The binder covers a patch on a PAS domain-containing protein from Actinomycetes, made mostly of helix and bordered by a short stretch of strand and nearby loops. The surface mixes charged side chains, many of them arginines, with aliphatic ones. The binder is a nanobody (VHH), and its three variable loops are called CDR1, CDR2 and CDR3.

Target sequence: MTVSALDDSAQTGSGRGPARHRARAAGDEGGDQPGLCLAHLDRDLTVQYANREFFAQFGGAPTDLCGRGFADLVHPSARRPVLRELARLVDGRRDRFATQVIAVRLEGPSFPSTLTGVAVRGRSPGVTAILVLMRPAHGGMGTGAVADRRKLLTETDARVLEGIAAGLSTVPLAARLYLSRQGVEYHVTGLLRKFKATNRAALVSRAYAMGVFTAGTWPPKVVEDFVR

Starting nanobody: DVQLVESGGGLVQPGGSLRLSCAASGFTFSFFTMSWFRQAPGKEREFIGAIQASGGTTYYADSEKGRFTISRDNSKNTLYLQMNSLRPEDTAVYYCAATKVKLTRDYDFYIYWGQGTLVTVSS

Predicted complex (target, then binder):
């Protein structure tokens, strides 16, 4: 079985033929297409090999990525559901899956991406490896495997974080949320701890990098999957 | 159809011992790293330790300091936690969990969870 790159077009409409896991027009080399990140995982979901685009997108040298667990490269919002799908591939209960995730770089901001996982079978019984294919996606990113996201924020935490990201100081924010000034500061202190940030600017920057905010929206809106 | 079912919890006196079991079904148990977590009232769930799928390599949170031993029996699809020298602060609900990640203590990486078994350490 030649493992084919998925159609590397973002989903923008109809009119393309069915997406086969073999590329229908391009060669069968999954790493040749522009922007396509490809990695081979072992049965423990550890990165064994990746193409140049993968290293370019995720940062670091090959020695920094090879040997690393693939789940480290998936934002917490989809980590558990993605691990579930990958486990099903390894167990032979599924041949492939496709979803959208927020990918986490070793250095630099997180980015939205498609993710396709494909089970690789050798001559011996069972699944021998997992092939993952990833392509950066354009704005409006959601994840298809969101059923069991880690929920970090209370409803009030989320509203406070949104206000900070919109540039509100404590007094207007307190008035808007029907909180005392001390109540707002209490939530800010908790948010700083949760995001390991030293100040409000760092808090907003780290929350943005973690994909907490809905992309491309103003005023800022917390993705509801982070709210408990 | 995945199930992890903990058992063996109960009331024990300080200084006592208790052995917990976790019966697994619905997945290939021998392919997974298995772990114990606990959650005391009013606290966040905390990692106790894990045992890798192959070879049985274990690692433990520093706070356990040799009082707890994790083992597995792949032929019975069962995970065990032996707890010795129990203290009142060990009172918690104990959970077993499964992951495909080789080495992790992060809650976010565990995909299958049991419902928990209560351990109460009290005189």
């Amino acid at each position: 079985m030649t493992v084919s790159a998925l159609d590397d077009s973002a989903q923008t409409g109809s009119g393309r033929g069915p997406a086969r896991h073999r590329a229908r027009a391009a060669g069968d080399e999954g790493g040749d297409q522009p922007g396509l990140c490809l990695a081979h995982l072992d049965r423990d979901l550890t990165v064994q090999y990746a193409n140049r685009e993968f290293f370019a997108q995720f940062g670091g040298a090959p020695t920094d990525l090879c040997g690393r667990g693939f789940a480290d490269l998936v934002h917490p919002s989809a980590r558990r559901p993605v691990l579930r799908e990958l486990a099903r591939l390894v167990d032979g209960r599924r041949d492939r899956f496709a979803t959208q995730v927020i990918a986490v770089r070793l250095e630099g901001p997180s980015f939205p991406s498609t993710l396709t996982g494909v089970a690789v079978r050798g001559r011996s019984p069972g699944v021998t490896a997992i092939l993952v294919l990833m392509r950066p996606a354009h704005g409006g990113m959601g994840t298809g495997a969101v059923a069991d996201r880690r929920k970090l924020l209370t409803e009030t935490d989320a509203r406070v974080l949104e206000g900070i990201a919109a540039g509100l100081s404590t007094v207007p924010l307190a008035a808007r949320l029907y909180l005392s000034r001390q109540g707002v500061e209490y939530h800010v202190t908790g948010l700083l701890r949760k995001f390991k940030a030293t100040n409000r600017a760092a808090l907003v920057s780290r929350a943005y990098a973690m994909g907490v905010f809905t992309a491309g929206t103003w005023p800022p809106k917390v993705v509801e999957d982070f709210v408990r | 159809d995945v199930q992890l079912v903990e058992s063996g919890g109960g009331l024990v006196q300080p200084g006592g011992s208790l052995r917990l079991s976790c019966a697994a079904s619905g997945f290939t148990f021998s392919f997974f790293t298995m772990s114990w977590f606990r959650q005391a009232p009013g606290k966040e769930r905390e990692f106790i330790g894990a045992i890798q799928a192959s070879g049985g390599t274990t690692y433990y949170a520093d706070s356990e300091k040799g009082r707890f031993t994790i083992s597995r029996d792949n032929s019975k699809n069962t995970l065990y936690l032996q707890m010795n020298s129990l203290r009142p602060e060990d009172t918690a609900v104990y959970y077993c969990a499964a992951t495909k990640v080789k080495l992790t203590r992060d809650y976010d990486f565990y995909i299958y969870w049991g419902q928990g078994t209560l351990v109460t350490v009290s005189s």

Residues are numbered sequentially along each chain, not by an antibody scheme. Every structure and every effect on binding described here comes from computation, and none from experiment. Each step makes one or more replacements in the best design so far and is compared with that design.

What does F31W/T99A do to the starting nanobody? It enlarges an aromatic side chain in CDR1 and trims a threonine in CDR3. The starting design has no reliable placement on the target, so neither old residue has contacts to describe. The variant comes out behind in the prediction and is dropped. Its own placement is also uncertain, so contacts cannot explain the result.

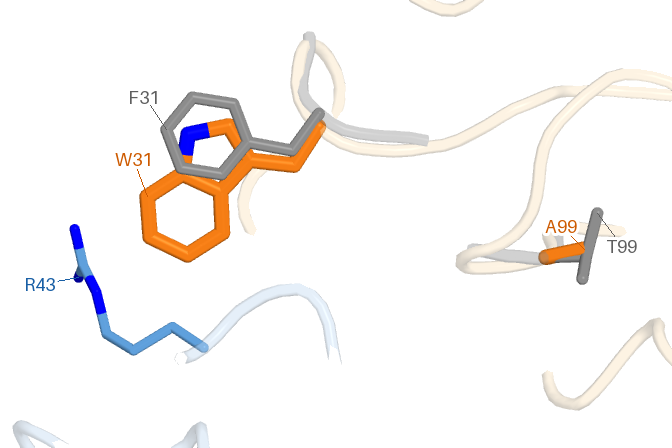
F31W/T99A near target R43, with the old binder laid onto the new pose, old side chains in gray, new ones in orange and target residues in blue. The close-ups each come from a single predicted structure, whose polar contacts are dashed; the discussion ignores those that don't recur across predictions.

How does F32A/F109L fare? It exchanges phenylalanines in CDR1 and CDR3, again without known contacts, for smaller aliphatic residues. Predicted affinity is far higher, and both replacements are carried forward. The nanobody now takes a defined position, with its L109 resting against target R79 and L83, while its A32 makes no lasting contact. Leucine plausibly suits the nonpolar surface offered by another leucine and an arginine's carbon chain, but the gain cannot be assigned to either replacement alone.

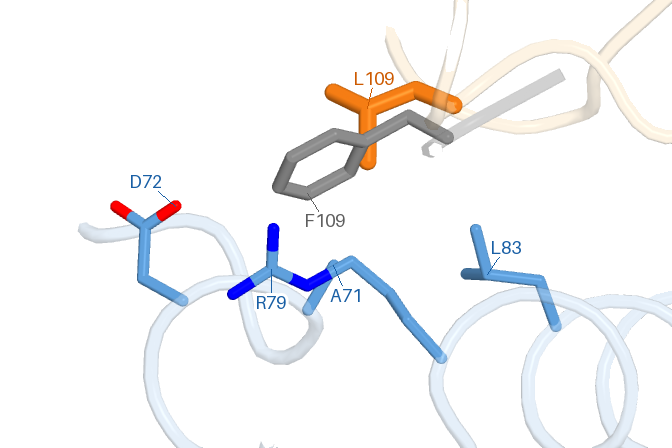
F109L with target A71, D72, R79 and L83.

What happens with Y107E/Y112L, which replaces two CDR3 tyrosines? Binder Y107 has a backbone hydrogen bond with target R80, and binder Y112 only grazes target R84 and A87. The pair is expected to hurt badly, so both tyrosines stay. The variant can no longer be placed with confidence. The modest contacts of the old residues do not readily explain so large a loss.

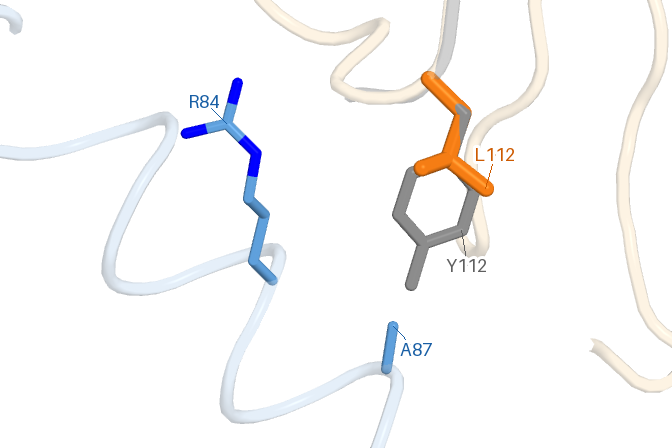
Y112L with target R84 and A87, the variant laid onto the earlier design's pose.

What is the effect of I111Y? In CDR3, I111 lies against L83 and R84 of the target helix and shares a backbone hydrogen bond with R84. The variant underperforms by a wide margin in silico and is set aside. No dependable arrangement of the complex emerges. One inference is that a long aromatic side chain fits poorly where the compact isoleucine meets the helix.

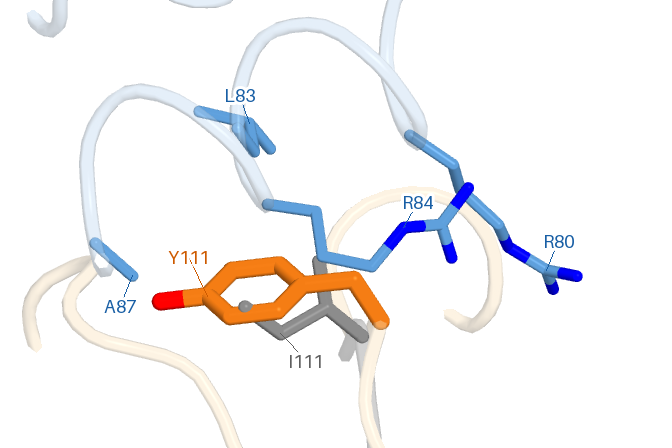
I111Y with target R80, L83, R84 and A87.

And G26K/I111L? Binder G26, in CDR1, brushes target R93, while binder I111 has the same contacts with L83 and R84. This step is predicted to destabilize the complex greatly, and neither replacement is kept. The binding position again becomes uncertain. Lysine may be unwelcome beside a positive arginine, or leucine's different branching may spoil the fit on the helix; the step does not separate the two.

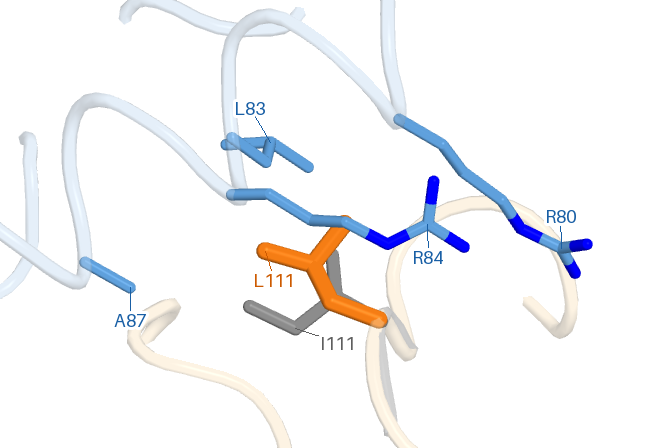
I111L with target R80, L83, R84 and A87, the variant superposed on the earlier design's pose.

How does T28I change things? T28, in CDR1, hydrogen-bonds to target D91 through both backbone and side chain. The replacement comes out ahead in the prediction and joins F32A/F109L in the best design so far. I28 keeps the backbone bond and trades the side-chain bond for packing against D91. Isoleucine branches close to the backbone just as threonine does, so it probably preserves the local shape while offering more surface to bury.

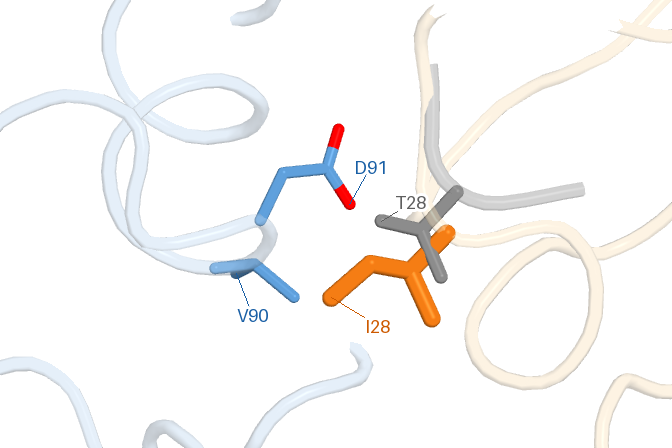
T28I with target V90 and D91.

What follows from G26K/L109N? Binder G26 now has a backbone hydrogen bond with target R93, and binder L109 sits against target R79 and L83. Predicted affinity is much lower, so the pair is discarded. The model gives no trustworthy contacts for the new residues. A polar asparagine would likely be a poor partner for L83, but G26K, present in another large loss, could equally be responsible.

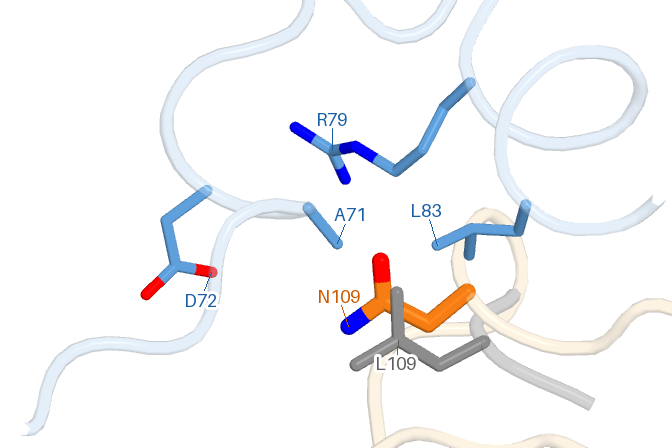
L109N with target A71, D72, R79 and L83.

Where does F27D/K102Q land? F27 in CDR1 has only light contact with target D91 and R93, and K102 in CDR3 leans on target D44. The variant falls far behind in the prediction and is not kept. It has no settled position on the target. The replacements put a negative charge near D91, remove a positive one near D44 and take away a ring that may support CDR1, any of which could contribute.

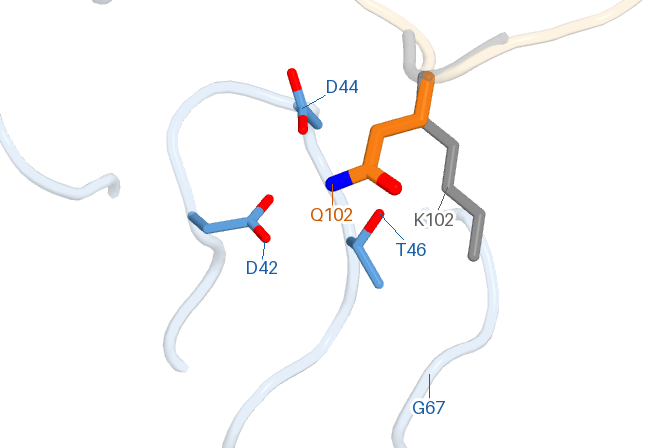
K102Q with target D42, D44, T46 and G67, the variant laid onto the earlier design's pose.

What about I28N? The binder's isoleucine packs against target D91 and holds a backbone hydrogen bond to it. Asparagine is expected to hurt a great deal, and I28 stays. N28 retains the backbone bond but not the packing, and binder F31 also loses its contact with target V90. Since isoleucine and threonine both do better here, a branched side chain with some nonpolar surface may help hold this part of CDR1 against the target.

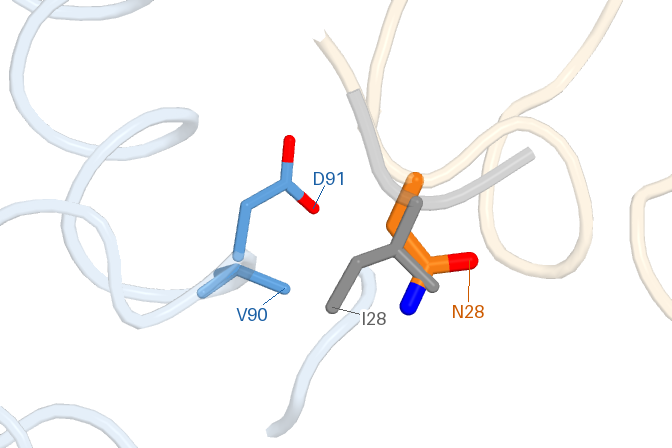
I28N with target V90 and D91.

How does the complex respond to K100M? K100, in CDR3, lays its carbon chain across target L45, A87 and V90 and ends in a salt bridge with target D91. The replacement is predicted to destabilize the complex severely and is rejected. M100 still touches L45 and A87, but the V90 contact and the salt bridge are gone. Methionine resembles the nonpolar stalk of lysine without its charged tip, which suggests that the polar link to D91 matters.

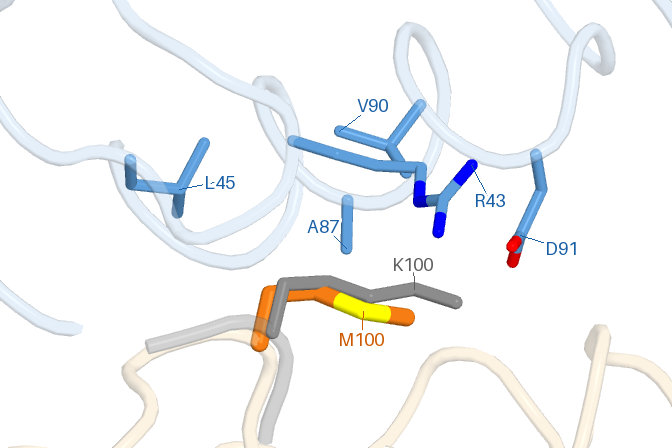
K100M with target R43, L45, A87, V90 and D91.

What does Y107E do on its own? Binder Y107 meets target R80 through a backbone hydrogen bond. Predicted affinity is about the same, and the best design so far keeps its tyrosine. E107 only skims R80, with no salt bridge despite the opposite charges. This tolerance points to Y112L, or the combination, as the source of the earlier Y107E/Y112L loss, although that step was made before T28I was present.

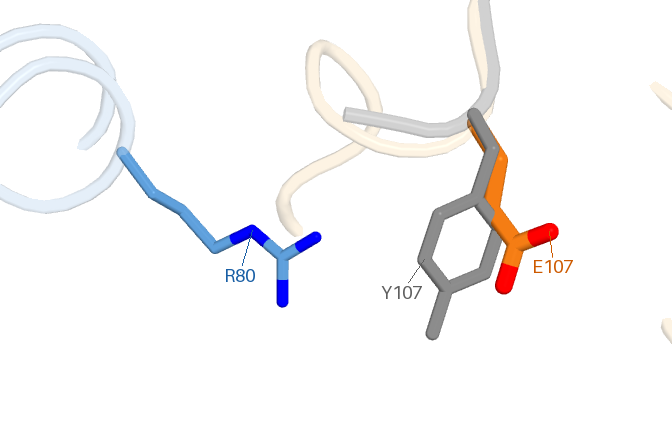
Y107E with target R80.

What comes of K100H/V101G? Binder K100 spans target L45, A87 and V90 to pair with D91, and its neighbor V101 rests on target L83. The variant underperforms in silico, and neither replacement is carried forward. H100 contacts A87, V90 and D91 and hydrogen-bonds to D91, but lacks the L45 contact and the salt bridge. G101 leaves L83 and just reaches target D44, while binder K102 loses its packing there. The loss is milder than with K100M, perhaps because a polar link to D91 survives, though the effects of the two replacements are entangled.

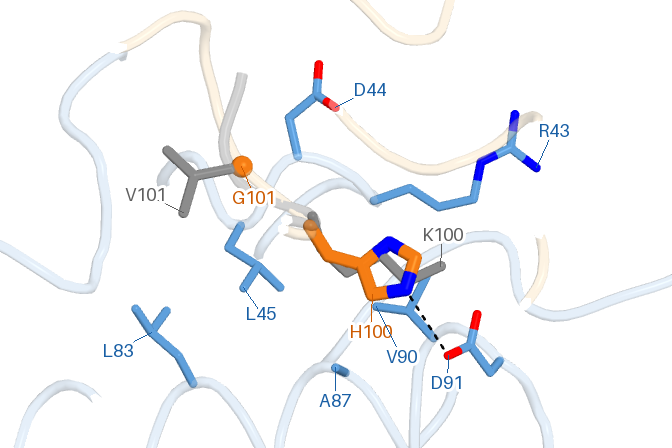
K100H/V101G with target R43, D44, L45, L83, A87, V90 and D91.

How does I111Y behave with T28I in place? Binder I111 still lies on target L83 and R84, with its backbone hydrogen bond to R84. Tyrosine again comes out far behind in the prediction and is dropped. This time its contacts can be read: Y111 touches target L83, R84 and A87, but the backbone bond is missing, and binder F31 no longer rests on target V90. The larger ring may shift the nanobody enough to disturb CDR1 as well as CDR3.

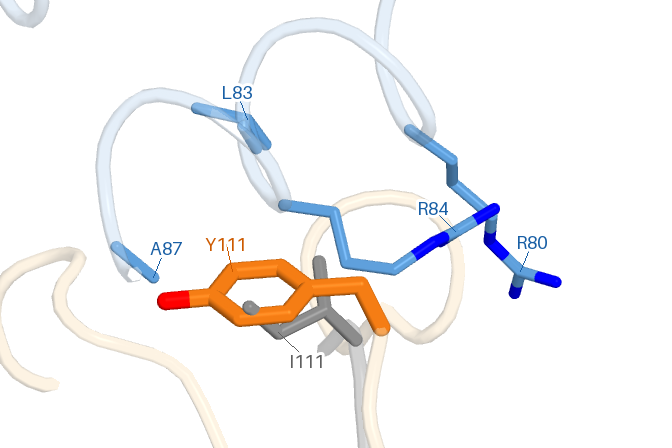
I111Y beside target R80, L83, R84 and A87.

What does I111R bring to the same spot? It puts a long, charged side chain where isoleucine meets target L83 and R84. Predicted affinity is far lower, and I111 remains. The model cannot seat this variant reliably. Repulsion from target R80, R84 and R88 is a plausible cause, though the tyrosine results suggest that size alone could be enough.

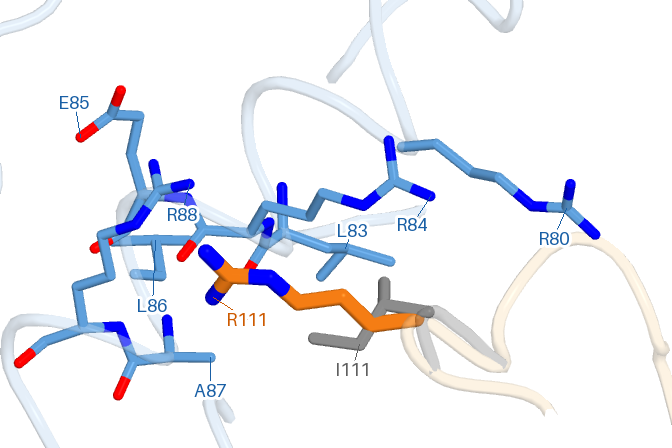
I111R with target R80, L83, R84, A87 and R88 among the residues drawn, the variant laid onto the earlier design's pose.

How does I28N/Y112V compare? Binder I28 has its packing and backbone bond with target D91, and binder Y112 makes glancing contact with target A87. The pair underperforms heavily in silico and is not kept. No clear binding position is found. I28N causes a large loss by itself, so this step says little about valine at position 112.

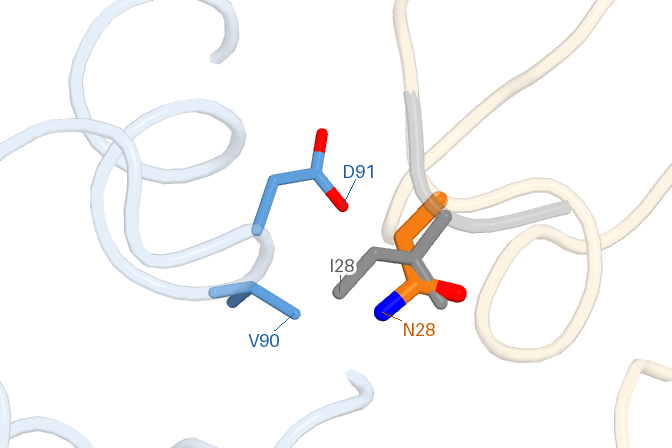
I28N with target V90 and D91, the variant superposed on the earlier design's pose.

The best design overall carries T28I/F32A/F109L. Its predicted affinity is far higher than that of the starting nanobody, and its interface is modelled with confidence.

Final sequence: DVQLVESGGGLVQPGGSLRLSCAASGFIFSFATMSWFRQAPGKEREFIGAIQASGGTTYYADSEKGRFTISRDNSKNTLYLQMNSLRPEDTAVYYCAATKVKLTRDYDLYIYWGQGTLVTVSS

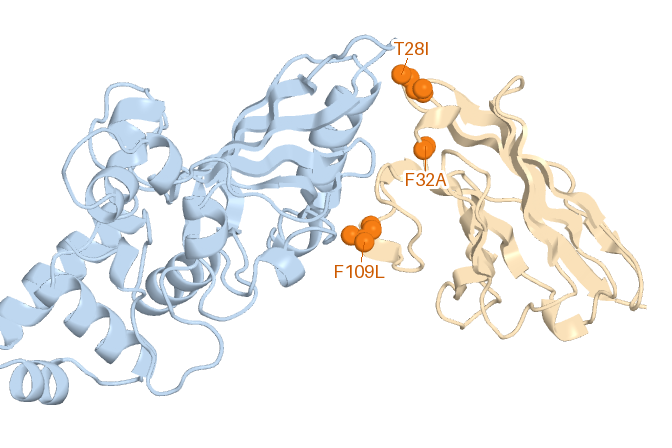
The whole final complex, with the target in pale blue, the binder in pale orange and the side chains of T28I/F32A/F109L as orange spheres.

The predictions favor a binder that lays compact aliphatic side chains on the target helix. V101, L109 and I111 of CDR3 gather around target L83, while backbone hydrogen bonds tie binder Y107, D108 and Y110 to target R80, and I111 to target R84. Binder position 100 does best with lysine, whose nonpolar stalk covers target L45, A87 and V90 and whose charge meets D91. In CDR1, isoleucine is the preferred residue tried at 28, flanked by G26 at target R93 and F31 on target R43 and V90. Alanine at 32 and leucine at 109 are favored as a pair over phenylalanines, and position 107 accepts glutamate without gain.

The predictions argue against tyrosine or arginine at binder position 111, asparagine at 28 and methionine at 100. The losing replacements at 26, 27, 31, 99, 101, 102, 109 and 112, and leucine at 111, appear only in pairs, so they call for caution although their separate costs are unknown.